Designing a minibinder against a Thermococcus glycerophosphodiester phosphodiesterase

The surface covered by the binder combines exposed strand edges, nonpolar patches and charged side chains from nearby helices and loops. It belongs to a Thermococcus glycerophosphodiester phosphodiesterase, possibly a single domain of the enzyme, and the binder is a 70-residue miniprotein with four strands. Every structure and effect on binding here is a computed estimate, presumably reasonable but never measured.

Target sequence: MKQPLGRLVPTVEEVLRSFQDVLLNADVKEIEAVEGTLKLVERRGVLENTVFSAENPDIVKAIMRECPECKVGFSIVGYSSVFWIPRLRGMGSIHVPIDAVSYIGYRPLVILLRTLRRRGLKVYLWNYRMNELAWVPRLLPLADAVISDDPARLRKGFYV

Starting binder: MLRVREEPAFNLDIRRARPGDPRPEEPRPIELRFELSDGSVVVREVEVLPDAEDEPVVADIRASRLFRPA

A model of the two together, with the target as the first chain:
Amino acid sequence: MKQPLGRLVPTVEEVLRSFQDVLLNADVKEIEAVEGTLKLVERRGVLENTVFSAENPDIVKAIMRECPECKVGFSIVGYSSVFWIPRLRGMGSIHVPIDAVSYIGYRPLVILLRTLRRRGLKVYLWNYRMNELAWVPRLLPLADAVISDDPARLRKGFYV
Amino acid sequence: MLRVREEPAFNLDIRRARPGDPRPEEPRPIELRFELSDGSVVVREVEVLPDAEDEPVVADIRASRLFRPA
Repeated sequence: MKQPLGRLVPTVEEVLRSFQDVLLNADVKEIEAVEGTLKLVERRGVLENTVFSAENPDIVKAIMRECPECKVGFSIVGYSSVFWIPRLRGMGSIHVPIDAVSYIGYRPLVILLRTLRRRGLKVYLWNYRMNELAWVPRLLPLADAVISDDPARLRKGFYV
Repeated sequence: MLRVREEPAFNLDIRRARPGDPRPEEPRPIELRFELSDGSVVVREVEVLPDAEDEPVVADIRASRLFRPA
């Protein structure tokens, strides 16, 4: 029988000991993880290098309440996510999937990105699938950054 | 001619620790590898300890890259 390695899942503290000098996107998946995460990020002195995010608006609210100085963003994962944007005052960023181009089209997405930035929000692009990467060169000038787990594939679109 | 600036970044998917989360019997490094634009590989390590005490939160960590317009 195979030994299920079961991926070792480090504690947040174990991660923060190694990664104090780089950008961290802390995507909080459960509301019960908010307090412990905030304490560790503050204790380890990495708050200025950390952007928090969540797709659950209750988690975003909890972070803003417990840590008003934290950089926190809201992740768009569906049409209903847009309803929450005006209700999450105090957040600093919106995290927009490039995949949205397949659901709402390019021109409405451009309008959305420009509107968000005009309102003073940082816009970070990301993607679930690698099929929409061809849109990044057109969309990135409308955003503050894109975060990619496949940088080599993405770079081909920037320099060709 | 899009110009960009690249920065290393890491994504942490953070949740509560659960009783079934595996811990090693001795300190064990986890290597994270990601390829830079010039084909070179950056390696970072996280040391996972056998007795993480009552730490309430864990992270699934991924090496990533942030691209900003220049």

Each mutation is made in the binder, on the best design so far, and the mutant is compared with that design.

1. What happens when p.Phe10Arg puts a positive charge in the binder's first strand? Result: The mutation is predicted to destabilize the complex. Phe10 packs against the target's Phe19 and Val22. Arginine keeps the backbone hydrogen bonds to target Leu23 and Asn25, but trades those side-chain contacts for one with Leu24. A charge probably suits this oily patch poorly, and the starting design stays.

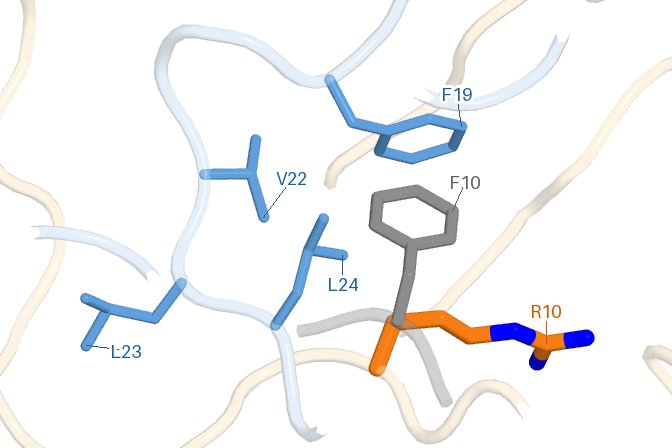
The p.Phe10Arg site, with the old side chain in gray, the new one in orange, and target Phe19, Val22, Leu23 and Leu24 in blue. Dashes in these pictures mark polar contacts in a single prediction; the discussion ignores those that don't recur across predictions.

2. How does p.Ser37Glu, in a binder loop, affect the interface? Result: The modelled interaction gets stronger. Serine hydrogen-bonds to target Arg155 and lies against it, whereas glutamate keeps only the packing. Opposite charges may help, but no salt bridge appears and other contacts shift, including a new one between binder Met1 and target Tyr159, so the cause is uncertain. This mutant becomes the best design so far.

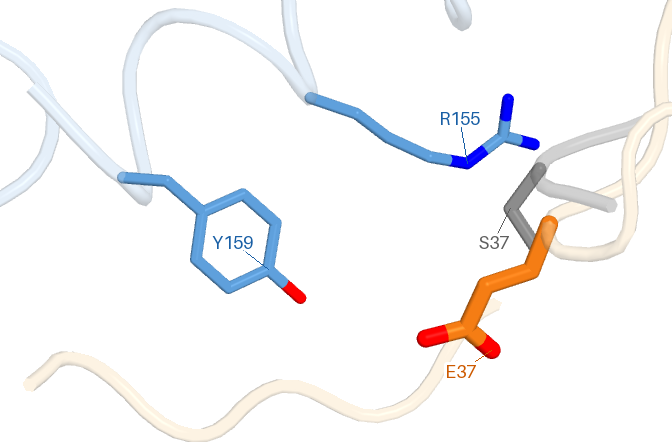
The p.Ser37Glu site with target Arg155 and Tyr159.

3. What does removing a charge from the second strand with p.Arg28Gln do? Result: It is predicted to be tolerated, without gain, and is not kept. Both side chains rest on target Leu8, a contact that seems to need no charge.

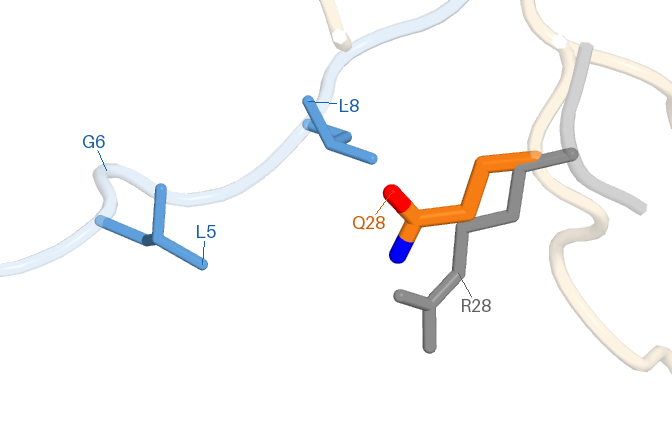
The p.Arg28Gln site with target Leu5, Gly6 and Leu8.

4. And an aromatic ring in the fourth strand, p.Arg68Tyr? Result: The predicted effect is neutral, so Arg68 remains. Arginine only grazes target Asp144 and Ala145. Tyrosine settles against Ala145, but binder Leu66 loses its contacts with that residue and target Leu23, so the changes may cancel.

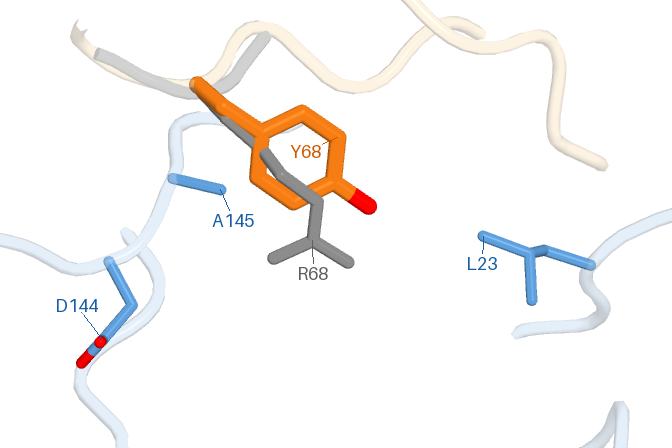
The p.Arg68Tyr site with target Leu23, Asp144 and Ala145.

5. Back in the first strand, how does p.Phe10Leu fare? Result: This mutant outperforms the best design so far in silico. Leucine preserves the backbone pairing and the contact with target Phe19, while exchanging Val22 for Leu24. Binder Phe34 now reaches Phe19 too. The arginine mutant also gains both of these contacts, so leucine's advantage plausibly lies in staying nonpolar and holding on to Phe19. Leu10 is carried forward alongside Glu37.

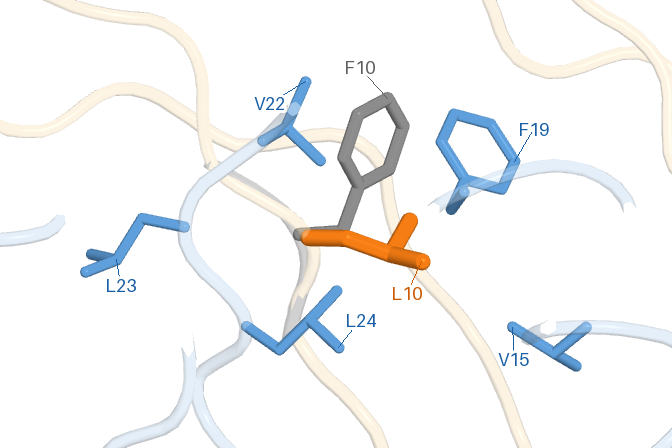
The p.Phe10Leu site with target Val15, Phe19, Val22, Leu23 and Leu24.

6. What follows when p.Glu6Gln swaps an acid for an amide in the same strand? Result: The modelled interaction is about as strong as before. The salt bridge to target Arg155 becomes a hydrogen bond, which apparently serves equally well. Glu6 stays.

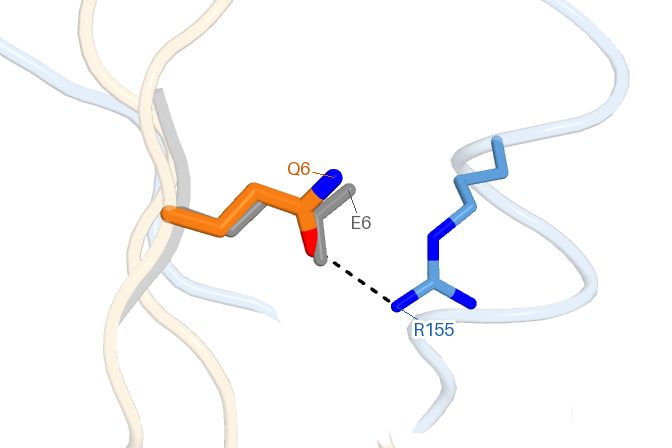
The p.Glu6Gln site with target Arg155.

7. What about p.Arg16Gln, at the far end of that strand? Result: The mutant performs on a par in silico and is set aside. The salt bridge to target Glu30 disappears, but the backbone hydrogen bond to Glu30 and the packing on Glu32 survive. The ion pair, probably exposed to water, seems to add little.

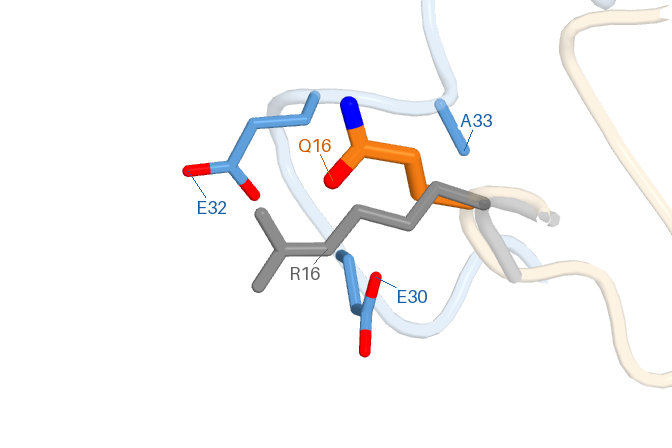
The p.Arg16Gln site with target Glu30, Glu32 and Ala33.

8. Binder Arg65, in the fourth strand, lies near target Arg155; what does reversing its charge with p.Arg65Asp do? Result: It is predicted to be severely damaging and is dropped. Aspartate turns the like-charge pair into a salt bridge, while keeping the backbone pairing with target Ser148 and the packing on Pro151. A few contacts vanish elsewhere, including binder Ser64's hydrogen bond to Ser148, but they hardly explain so large an effect. Aspartate is a poor strand former and may unsettle this segment.

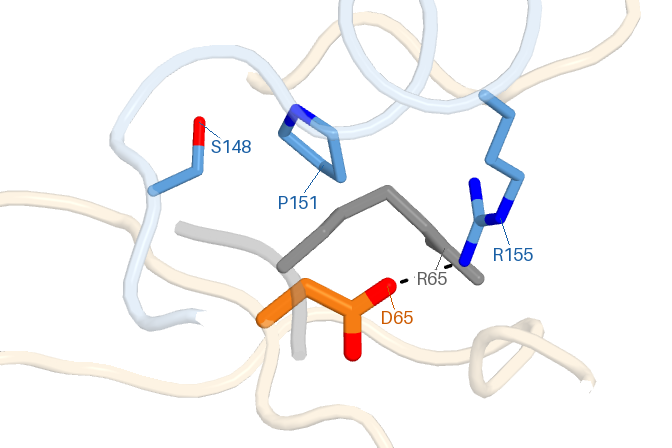
The p.Arg65Asp site with target Ser148, Pro151 and Arg155.

9. How does a small polar residue do in the second strand, with p.Ile30Ser? Result: The predicted effect is negative, and Ile30 stays. Isoleucine covers target Leu8 and Pro10, while serine leaves both and touches Leu5 instead. The loss of nonpolar cover on this target loop is the likely cost.

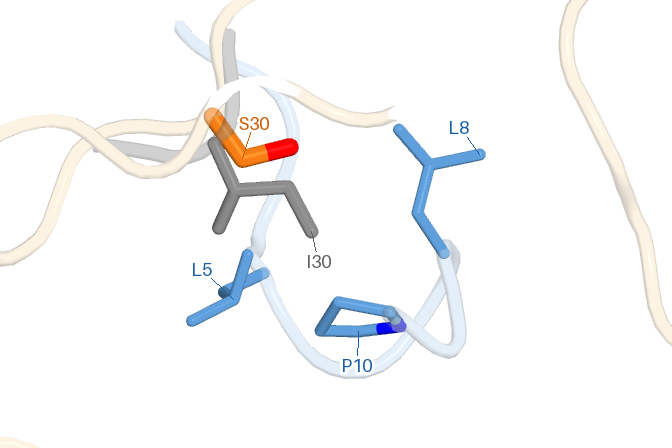
The p.Ile30Ser site with target Leu5, Leu8 and Pro10.

10. And p.Ile30Thr, which keeps isoleucine's branching at that position? Result: The modelled interaction again gets weaker, so the mutation is rejected. Threonine only brushes target Leu8 and no longer packs on Pro10. Branching alone appears insufficient without isoleucine's reach and nonpolar surface.

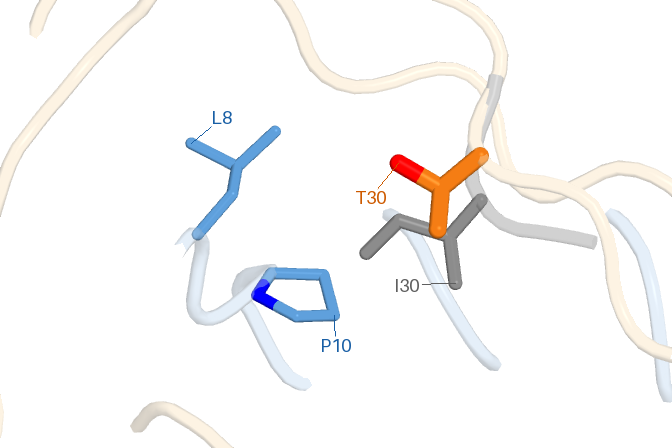
The p.Ile30Thr site with target Leu8 and Pro10.

11. What comes of p.Leu49Arg in a binder loop? Result: It is predicted to be tolerated, but brings no improvement and is not adopted. The hydrogen bond to target Glu14 uses the binder's backbone and persists. Arginine's charge comes close to target Arg17 at no evident cost, perhaps because water screens the pair.

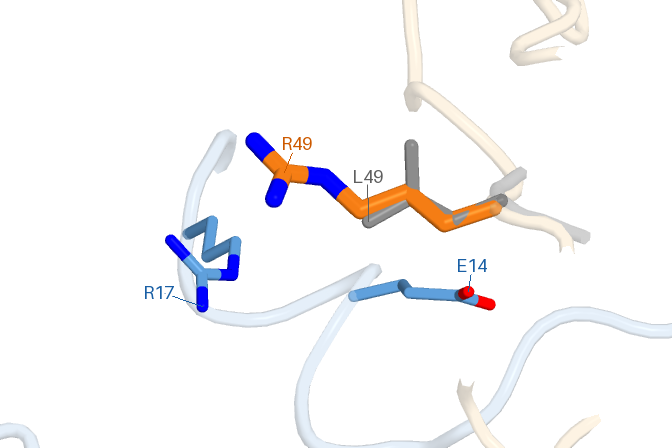
The p.Leu49Arg site with target Glu14 and Arg17.

12. What if p.Ile61Val trims one carbon from a fourth-strand side chain? Result: Predicted stability is essentially unchanged, and Ile61 remains. Valine still packs on target Pro10 and Val15, so the smaller nonpolar group seems sufficient.

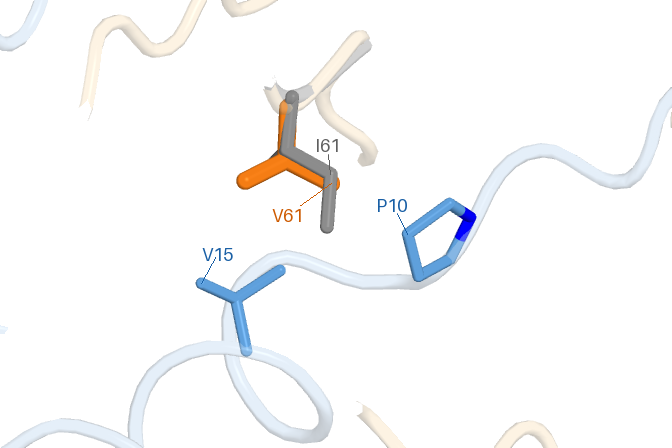
The p.Ile61Val site with target Pro10 and Val15.

13. Further along that strand, what is the effect of removing a hydroxyl with p.Ser64Ala? Result: The mutant holds level in silico and is not retained. Serine hydrogen-bonds to the target's Ser148 backbone and to Asp149, while alanine makes only glancing contact. Binder Asn11 also loses its bond to Asp149. These bonds seem dispensable, so losing the one to Ser148 is unlikely to account for the p.Arg65Asp outcome.

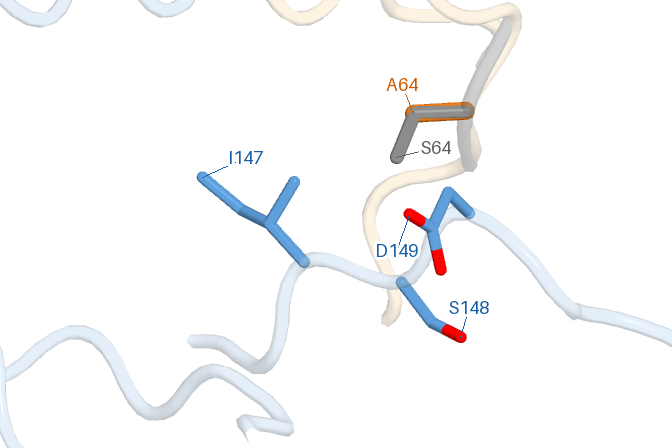
The p.Ser64Ala site with target Ile147, Ser148 and Asp149.

14. Near the binder's C-terminus, how does p.Pro69His behave? Result: The predicted effect is negligible. Histidine lies on target Leu140 and Pro141 just as proline does, suggesting that either ring can cover this edge. Pro69 stays.

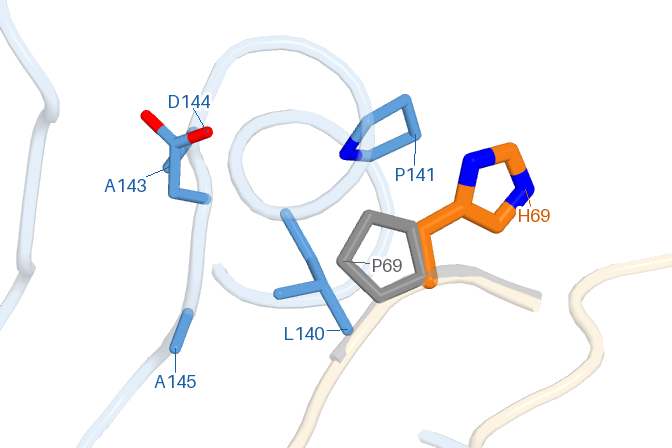
The p.Pro69His site with target Leu140, Pro141 and Ala143 to Ala145.

15. What does a hydroxyl do in the first strand, with p.Ile14Thr? Result: The modelled interaction gets neither stronger nor weaker, and the mutation is left behind. Threonine keeps the backbone bonds to target Asp27 and Lys29 and the packing on Val12. It gives up Ala26 but touches and hydrogen-bonds to Thr37. That polar partner, which threonine lacks at binder position 30, may offset the loss.

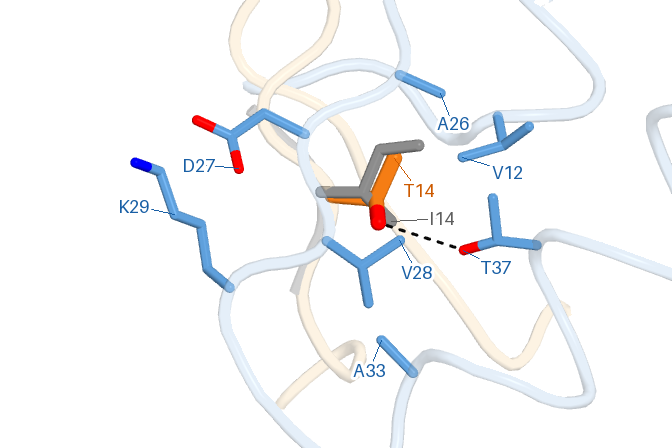
The p.Ile14Thr site with target Val12, Ala26, Asp27, Lys29 and Thr37.

16. Next door, what does the bulk of p.Arg15Trp bring? Result: It is predicted to leave stability much the same, so Arg15 stays. Tryptophan retains arginine's contact with target Glu30 and adds Lys29. Lying against flexible, charged side chains probably earns a large ring little.

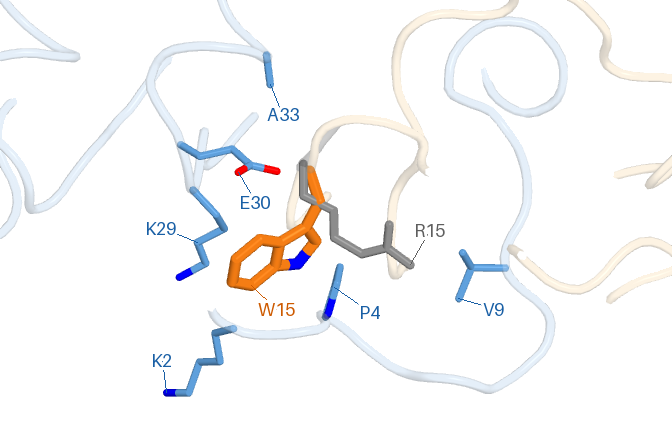
The p.Arg15Trp site with target residues including Lys29, Glu30 and Ala33.

17. What happens when p.Arg65Ala leaves only a methyl group at binder position 65? Result: The mutation is predicted to be tolerated, with no benefit, and is not kept. Alanine maintains the pairing with target Ser148 and the contact with Pro151, and ends the like-charge encounter with Arg155. Arginine thus seems unnecessary, and the earlier damage probably stems from aspartate itself.

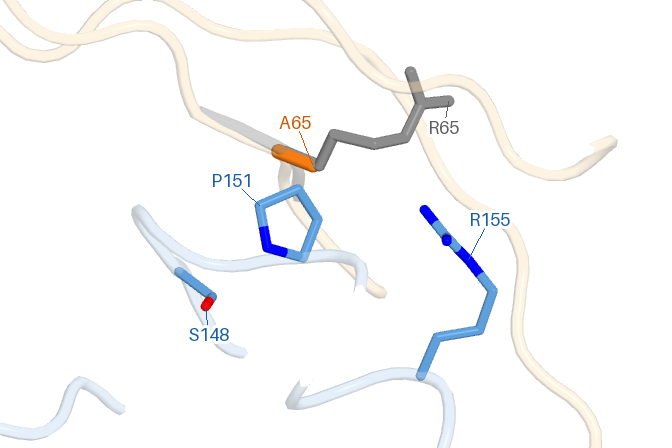
The p.Arg65Ala site with target Ser148, Pro151 and Arg155.

18. How does an aspartate fare in the first strand, with p.Asn11Asp? Result: In silico it matches the best design so far, which stands. Asparagine hydrogen-bonds to target Asn25 and Asp149. Aspartate keeps the first bond but faces Asp149 with a like charge, and binder Ser64 loses its bond to Asp149 too. Once more, these bonds to Asp149 appear to count for little.

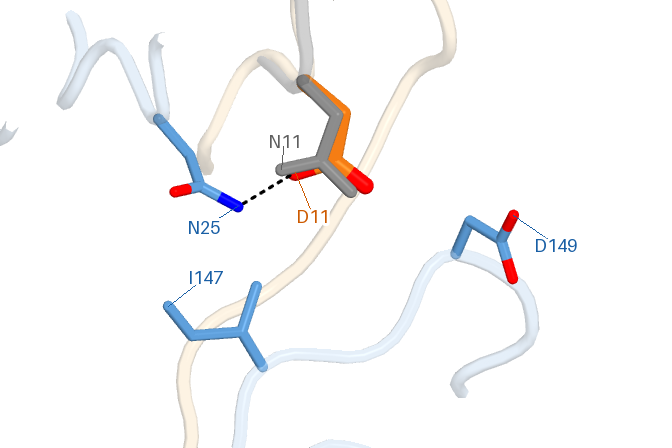
The p.Asn11Asp site with target Asn25, Ile147 and Asp149.

19. What does exchanging one ring for another in the second strand, p.Phe34His, do? Result: The mutant underperforms in silico and is discarded. Phenylalanine packs against target Phe19, which the smaller, more polar histidine scarcely reaches. As at binder position 10, nonpolar contact with Phe19 seems to matter.

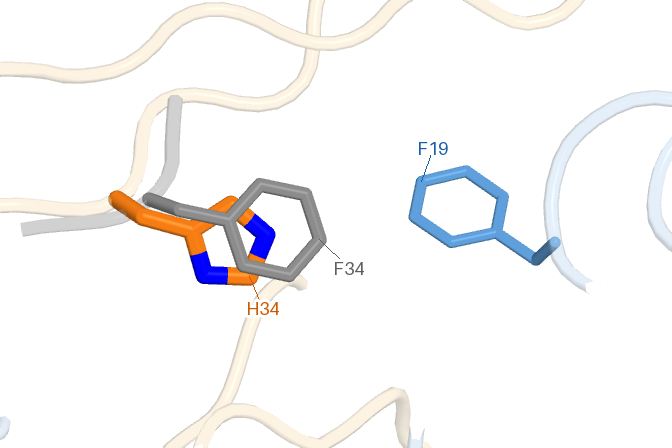
The p.Phe34His site with target Phe19.

The best design overall carries p.Phe10Leu and p.Ser37Glu. It is predicted to form a far more stable complex than the starting binder, and its interface is modelled with confidence.

Final binder: MLRVREEPALNLDIRRARPGDPRPEEPRPIELRFELEDGSVVVREVEVLPDAEDEPVVADIRASRLFRPA

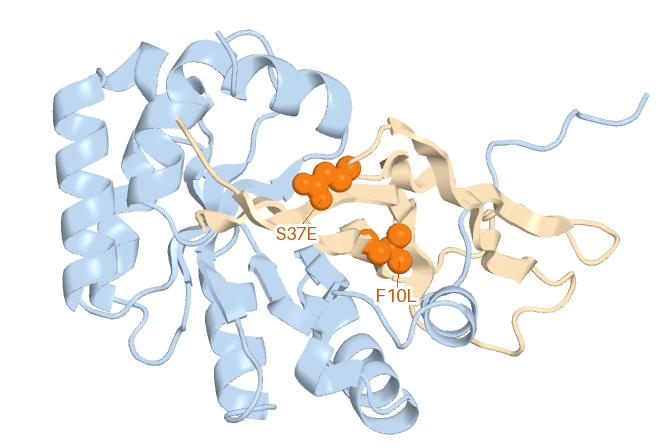
The whole final complex, with the target in pale blue, the binder in pale orange and the side chains changed by p.Phe10Leu and p.Ser37Glu as orange spheres.

What does this target want from a binder? The predictions favor backbone pairing backed by nonpolar packing. Binder positions 10, 12 and 14 pair with the target from Leu23 to Lys29, and positions 65 and 67 pair with Ser148 and Val146. Among the residues tried, the favored ones are leucine at binder position 10 and phenylalanine at 34, both against target Phe19, and isoleucine at 30, over target Leu8 and Pro10. Glutamate is preferred to serine at binder position 37, though the reason is unclear. Binder Leu2 and Phe67 cover nonpolar residues around target Phe158, but their importance is untested.

The predictions argue against arginine at binder position 10, small polar residues at 30, histidine at 34 and, above all, aspartate at 65. Individual salt bridges and side-chain hydrogen bonds are often expendable in these models, and gaining one is no guarantee of stronger predicted binding.